Side-chain swaps in a minibinder against an ApeI dehydratase-like protein

The target is the ApeI dehydratase-like domain-containing protein from Pseudoalteromonas luteoviolacea.

Target sequence: MNKEIKIPESQVVTENQQEVVLQLSITADVMYFQGHFPNAPVLPGVVLLDWAVQFAQRYFPFFSAHVMEVQALKFQKVIHPNSQVILNLNKSGDNKVVFRYHSCEGLHGAGRLLF

Starting minibinder sequence: ENYMKEFLEENPRAQKLVKKVLMSYFGLKEYEKETDELIEKLKKAKTLKEVAKEIKKFFKKVVPKEKILKYRKQLAQLLFGPGLAEIAEKLMNQ

The two are predicted to dock like this:
């Protein structure tokens, strides 16, 4: 049985047919550690991408079972352990979702998903 | 010592997403076999230096020379985030 990427605790701030806003509690147990690299916790952009896909599939249930295309990826500010981050999911048309992770520190990650 | 091995070996969703990004986002759809080989090598890489070496070899094989540094930078940011991407890029430039 293969492990899945651990999803952070979330609380819905806004939910309608076009927009979902989630407050995420990013704890250390969802971080990775580079072993011989001096004690730096890592939250890879691919993890943020996977979380966005899973949350989009949860909140917009008429998307296909698979992401068909990923566009406009941007990863900027580091997410620190034990922080609060807002995830915006904005649906466009029948099969597109724009995701943005942000906090008081600024933009952490963004992209567009096609289902 | 390298989280990439753990991340990919235990997470089939992550493997599929990395492949999807390489093939569709970077426009490397005709290089599916090479992409699969890269993913298998990343699953076995034990150090960041080994990861950087495999990424460097992959892009040299599949992209024009003038785009190699841009694509390596973008992939490093995806795989490592902005904090560690600079270190990975330095290793790829050796």
């Amino acid at each position: 049985m293969n492990k899945e990427i651990k999803i952070p605790e979330s609380q819905v701030v806004t939910e309608n047919q076009q927009e979902v806003v989630l407050q995420l509690s990013i704890t250390a147990d969802v971080m990775y550690f580079q072993g011989h690299f001096p004690n730096a916790p890592v939250l890879p952009g691919v993890v943020l991408l996977d979380w966005a896909v899973q949350f989009a599939q949860r909140y917009f249930p008429f998307f296909s079972a698979h992401v068909m295309e990923v566009q406009a990826l941007k990863f900027q500010k580091v997410i620190h352990p034990n922080s609060q981050v807002i995830l915006n999911l904005n649906k466009s048309g029948d099969n597109k979702v724009v995701f943005r992770y942000h906090s008081c520190e600024g933009l952490h990650g963004a992209g567009r998903l096609l289902f | 010592e390298n989280y990439m091995k753990e991340f990919l070996e235990e997470n089939p969703r992550a493997q599929k997403l990395v492949k999807k990004v390489l093939m569709s986002y970077f426009g490397l759809k005709e290089y599916e076999k090479e992409t699969d080989e890269l993913i298998e090598k990343l699953k076995k890489a034990k150090t960041l230096k080994e990861v950087a070496k495999e990424i460097k070899k992959f892009f040299k094989k599949v992209v024009p020379k003038e785009k190699i540094l841009k694509y390596r930078k973008q992939l490093a940011q995806l795989l490592f985030g902005p904090g560690l991407a600079e270190i990975a890029e330095k290793l790829m430039n050796q």

Every structure and binding effect described here is computed rather than measured.

The first design swaps binder Q74, a helix 5 residue with no steady hold on the target, for methionine. With Q74M, predicted affinity for the target improves. M74 packs against target L73 and F75, and binder Q77 gains a hydrogen bond to the backbone of that same F75. A flexible, nonpolar side chain probably suits this greasy patch better than a polar amide. The swap is carried forward.

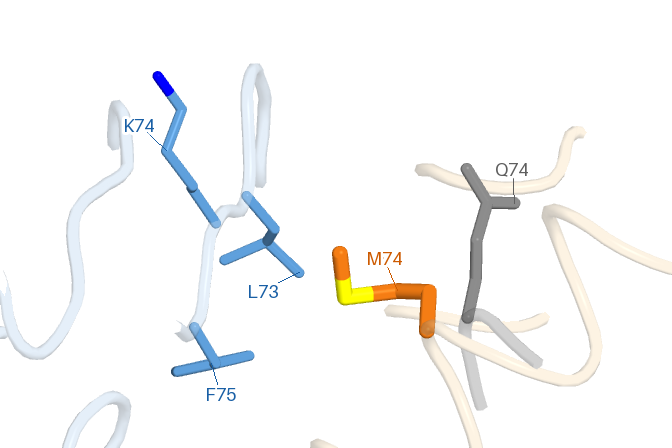
Q74M beside target L73, K74 and F75, with the old side chain gray, the new one orange and target residues blue. Only one of the repeated predictions is pictured each time, with dashes for its possible hydrogen bonds; the discussion ignores those that don't recur across predictions.

The next design combines F7W, L17G and P82K. In helix 1, F7 rests on target Y32, P44, V46 and V47; in helix 2, L17 covers target V46, L49 and D50; in helix 6, P82 meets target Q76 and V78. The predicted outcome is a large loss of affinity. The binder docks differently, with W7 reaching target G35 and H36, G17 only grazing target I5, and K82 keeping just target Q76. Disturbing several nonpolar contacts at once probably unseats it.

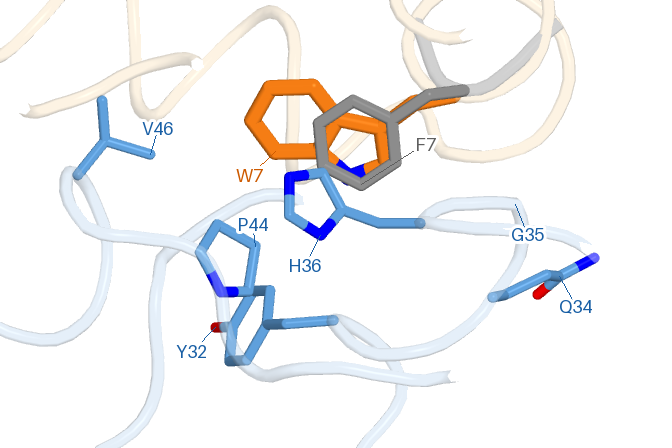
F7W near target Y32, H36, P44 and V46, with the old binder laid onto the new pose.

N2R, E6P and A14K come together. Binder N2 brushes target Q34, E6 in helix 1 has no steady partner, and A14 in helix 2 sits on target V46. Against the best design so far, this variant is predicted to bind more weakly. K14 forms a salt bridge with target D50, but binder L17 loses target V46 and binder F7 loses target Y32. The lysine may crowd its neighbors, or the proline may strain helix 1.

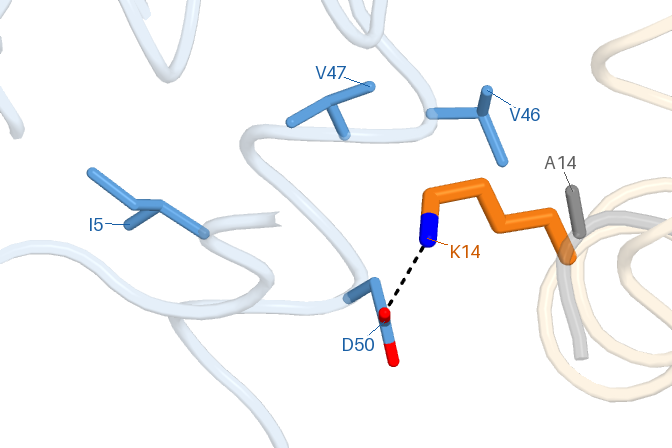
A14K beside target I5, V46, V47 and D50.

S24P and Y25S change helix 2, where S24 skims target M68 to V70 and Y25 lies along target V70 to L73, hydrogen bonding to the L73 backbone. The pair makes predicted binding much weaker. The pose shifts, S25 bonds to the backbone of target V70, and binder L17 and V18 both lose target V46. Proline, which lacks the backbone NH that helices use, is a plausible cause, though neither swap is tested alone.

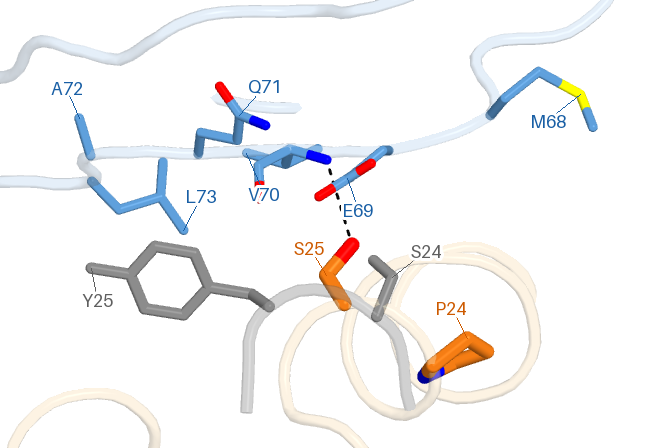
Y25S and S24P along target M68 to L73.

E1L and K16Y replace the binder's first residue, whose backbone bonds to target Q34, and a helix 2 lysine with no lasting contact. Predicted affinity worsens. L1 finds target F37 and Y16 bonds to the backbone of target V67, but binder N11 stops packing against target I5 and binder Q77 loses its bond to target F75. The new contacts may be worth less than the lost ones.

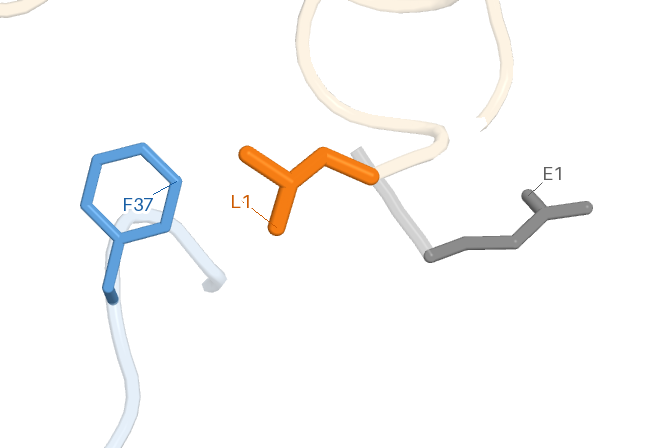
E1L beside target F37, with the old binder laid onto the new pose.

Next come A14G, L78Y and F80E. A14 touches target V46. In helix 5, L78 packs against target V46 and F75 and makes backbone hydrogen bonds with target G45 and V46, while F80 grazes target V42 to P44. The prediction is a large loss of affinity. In a different pose, Y78 spreads over target V46, L49, L73 and F75 without those bonds, and G14 and E80 hold nothing steadily. Losing the backbone pairing may matter, although any of the swaps could be responsible.

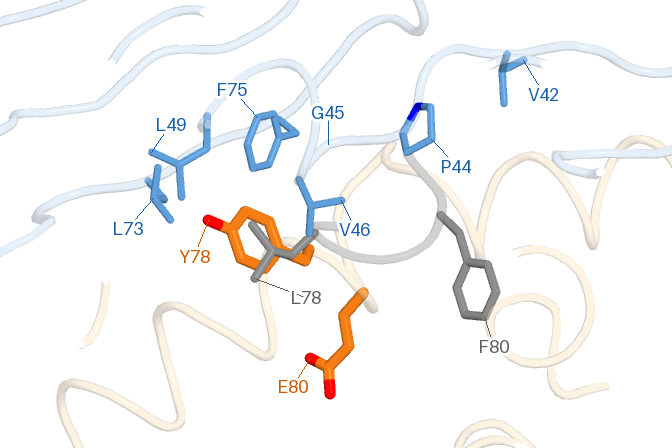
L78Y and F80E near target P44, G45, V46 and F75.

E6R reverses the charge of a binder residue that has no steady target contact. Compared with the best design so far, the variant is expected to bind more weakly. R6 brushes target E4, and binder N11 trades its packing against target I5 for a hydrogen bond to target Y32. These small changes do not clearly explain the loss.

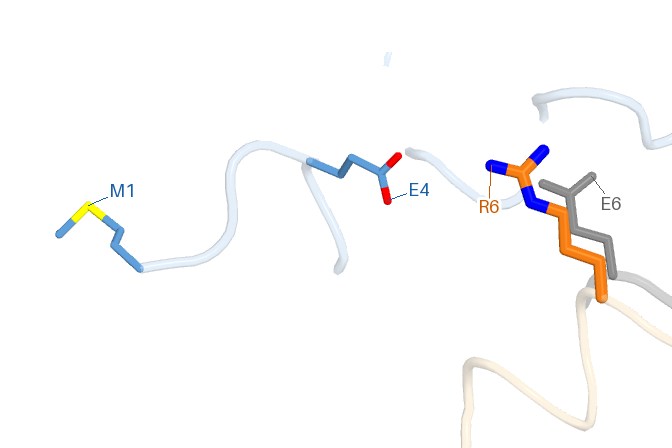
E6R near target M1 and E4.

Y3F and A14V are tried together. Y3, in helix 1, lies against target Y32, V42 and P44 with a backbone bond to target Q34, and A14 touches target V46. The pair makes predicted binding stronger. F3 settles among the rings of target F33, H36 and F37, and V14 reaches target I5 as well as V46. Dropping the hydroxyl may favor that aromatic cluster, and valine may fill a small gap, but the credit cannot be divided. Both swaps are kept.

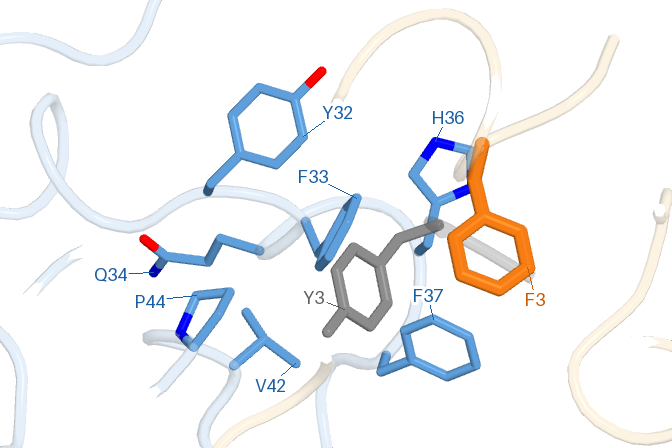
Y3F among target Y32, F33, H36, F37, V42 and P44.

E6S shortens and neutralizes the binder glutamate, which now lightly touches target K3. Modelled affinity worsens. S6 skims target M31, Y32, Q34 and H36, while binder F3 and F7 both lose target F33. Since arginine also does worse here, the negative charge may help position helix 1 near the lysines at the target's N-terminus.

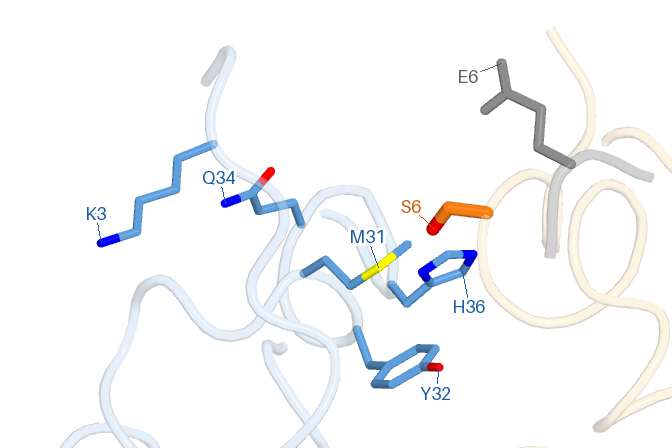
E6S near target K3, M31, Y32, Q34 and H36.

S24T and V63A alter a serine that grazes target E69 and V70 and a loop valine with no steady contact. The predicted outcome is a large loss of affinity. The binder adopts another pose, in which T24 only brushes target V67 and A63 remains unengaged. The contacts do not explain why such modest swaps cost so much.

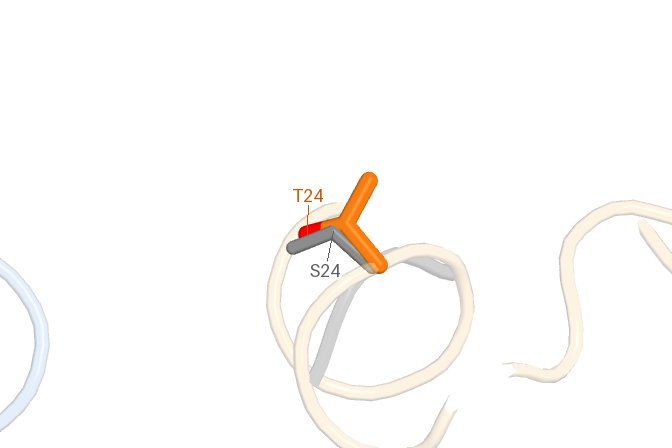
S24T, with the old binder laid onto the new pose and no target residue close enough to draw.

F7H replaces the binder ring that spans target Y32, F33, P44, V46 and V47. Against the best design so far, this variant is predicted to bind more weakly. H7 keeps only target Y32, and binder F3 loses target F33 and F37. The smaller, more polar histidine probably cannot cover this hydrophobic surface as phenylalanine does.

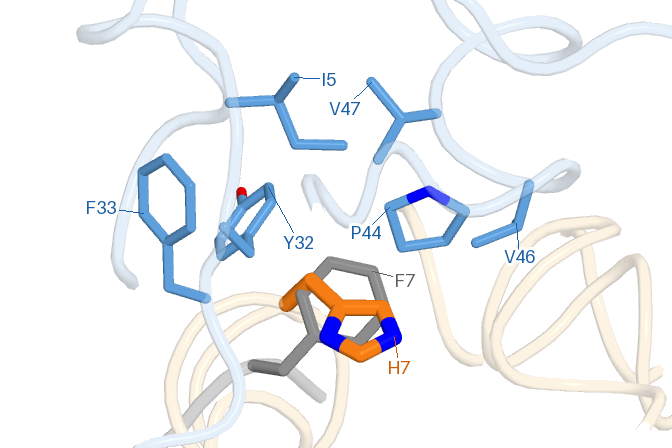
F7H among target I5, Y32, F33, P44, V46 and V47.

K20G and P82T change a helix 2 lysine resting on target M68 and the proline against target Q76 and V78. Together they make computed binding weaker. G20 has no steady partner, and T82 gives up target V78 while gaining target F75 and a bond to the target Q76 backbone. Lost packing, or glycine's tendency to loosen a helix, may outweigh the new bond.

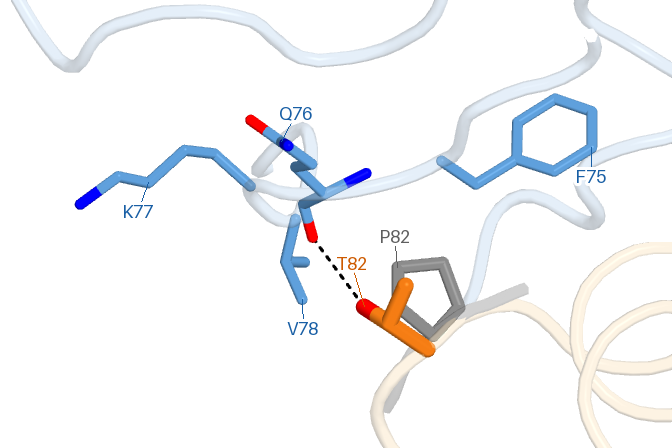
P82T beside target F75, Q76, K77 and V78.

The next design carries F3D, M74F and L78I. F3 contacts target F33, H36 and F37, M74 contacts target L73 and F75, and L78 contacts target V46 and F75. Predicted affinity worsens sharply. F74 and I78 keep the old partners, but D3 loses target F33 and binder V18 loses target V46. A charge in the aromatic cluster is a likely cost, though altered side-chain shapes in helix 5 could contribute.

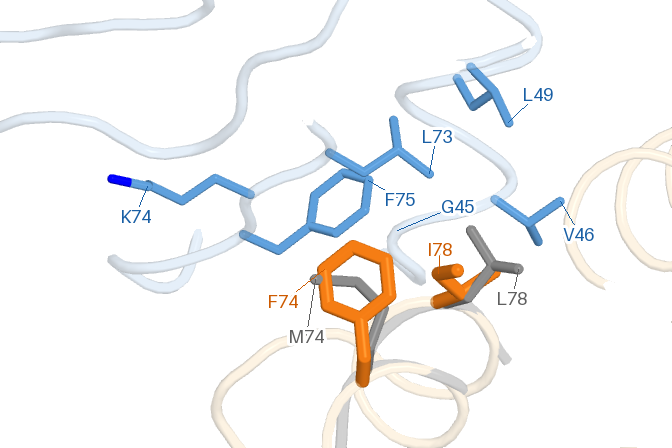
L78I and M74F near target G45, V46, L73 and F75.

L78H and P82T replace the leucine seated at target G45, V46 and F75 and the proline on target Q76 and V78. The prediction is a large loss of affinity. No reliable pose emerges, so there are no new contacts to read. Threonine at 82 appeared earlier with a milder loss, which casts suspicion on putting polar histidine in the leucine's nonpolar seat.

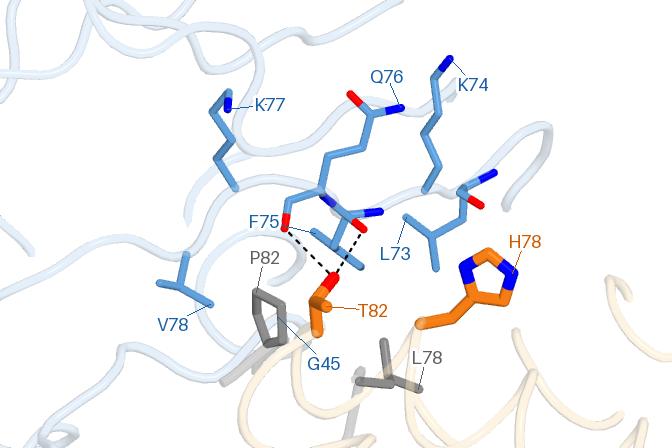
L78H and P82T with target G45 and L73 to V78.

E1Q and V18F alter a residue that grazes target H36 and a helix 2 valine packed against target V46. This variant and the best design so far are predicted to bind about equally. Q1 brushes target G35 and H36, and F18 makes only light contact with target V46. The larger ring seems to add no useful packing, and neither swap is kept.

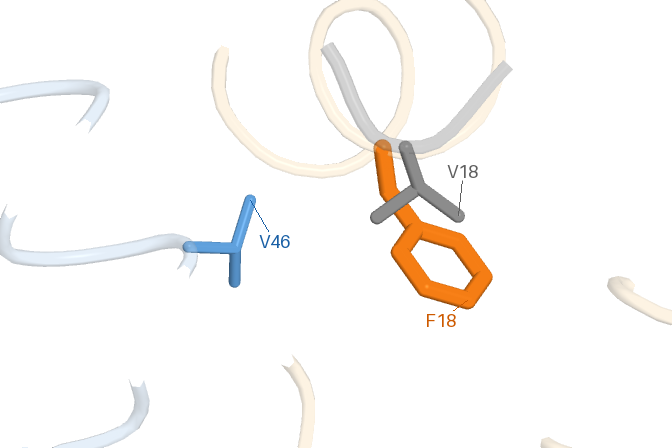
V18F beside target V46.

S24T, Y25A and V63A are now combined. S24 skims target E69 and V70, Y25 lies along target Q71 to L73 and bonds to the L73 backbone, and V63 has no steady partner. These swaps make predicted binding stronger. T24 packs against target E69, both T24 and the A25 backbone hydrogen bond to the backbone of target V70, and A63 stays unengaged. S24T and V63A did far worse without Y25A, so alanine makes the difference in this setting, perhaps by letting helix 2 approach the target strand. All three swaps are carried forward.

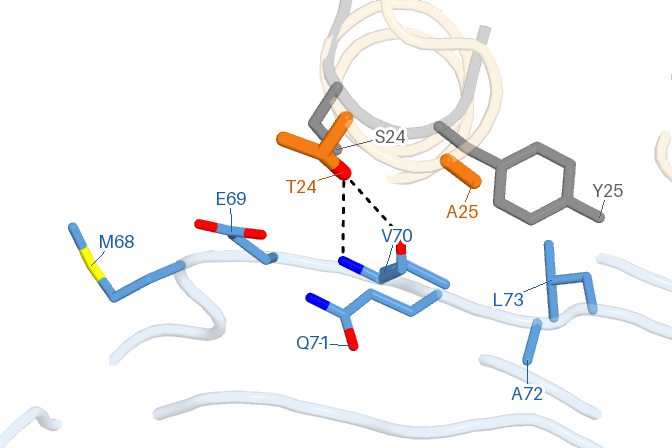
Y25A and S24T along target M68 to L73.

F7Y, T24I and Q77L follow. F7 covers target I5, Y32, F33, P44, V46 and V47, T24 bonds to target V70, and Q77 in helix 5 bonds to the backbones of target G45 and F75. Expected affinity worsens greatly. In a shifted pose, Y7 touches only target H36 and P44, I24 meets target V67, and L77 just grazes target F75. Removing hydrogen-bonding groups while adding a hydroxyl to a greasy patch probably mismatches the chemistry in both directions.

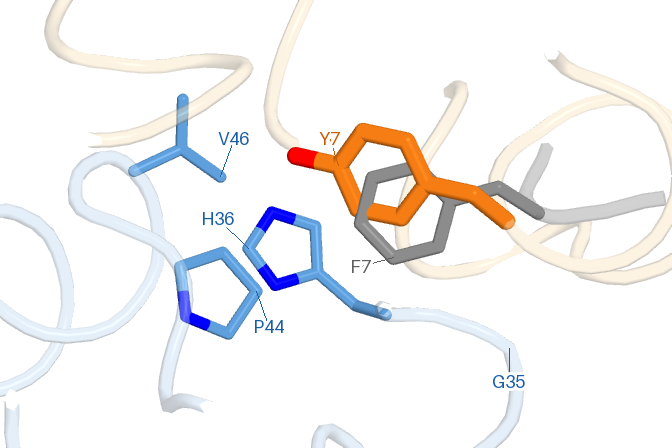
F7Y near target G35, H36, P44 and V46, with the old binder laid onto the new pose.

L17F enlarges the binder leucine lying on target V46, L49 and D50. The predicted outcome is a loss of affinity. F17 reaches target V53 and V67 but leaves V46, and binder F7 loses target I5 and F33. The extra bulk probably disturbs the fit of helix 1.

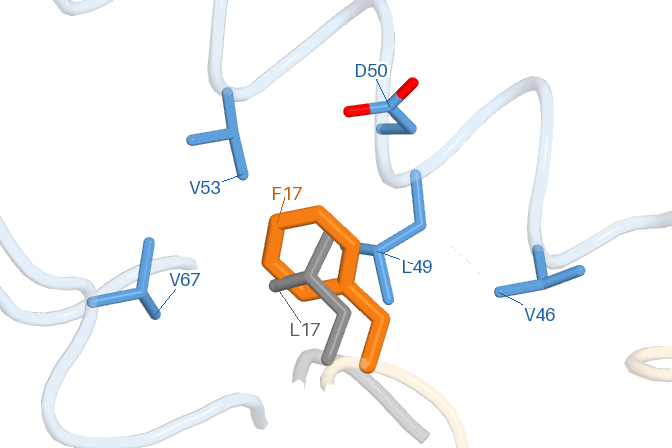
L17F among target V46, L49, D50, V53 and V67.

The best design overall carries Y3F, A14V, S24T, Y25A, V63A and Q74M. It is predicted to bind far better than the start, with a confidently modelled interface.

Final sequence: ENFMKEFLEENPRVQKLVKKVLMTAFGLKEYEKETDELIEKLKKAKTLKEVAKEIKKFFKKVAPKEKILKYRKMLAQLLFGPGLAEIAEKLMNQ

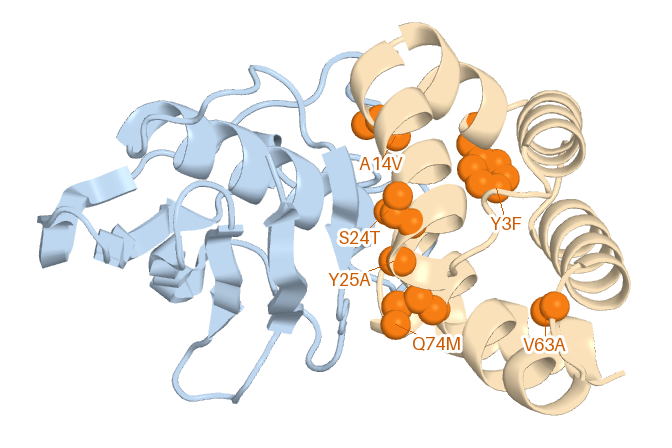
The final complex, with the target pale blue, the binder pale orange and side chains that differ from the start as orange spheres.

The predictions favor a binder that surrounds target V46 with well-sized nonpolar side chains: phenylalanine at 7, valine at 14 and 18, and leucine at 17 and 78. Phenylalanine at binder position 3 suits target F33, H36 and F37, and proline at 82 suits target Q76 and V78. Methionine at 74 is favored over glutamine, although its packing against target L73 and F75 is not among the final model's main contacts.

The favored hydrogen bonds mostly reach the target's backbone: binder N11 to target K3 and I5, binder Q77 and L78 to target G45, V46 and F75, and binder T24, when paired with alanine at 25, to target V70. Binder R13 keeps a salt bridge with target D50, and glutamate is preferred at binder position 6.

Single swaps argue against histidine at 7, phenylalanine at 17, and arginine or serine at 6. Less directly, combined swaps argue against a negative charge at 3, replacing L78, and putting glycine or proline into the first two helices. A new contact is seldom favored when it comes at the cost of established packing.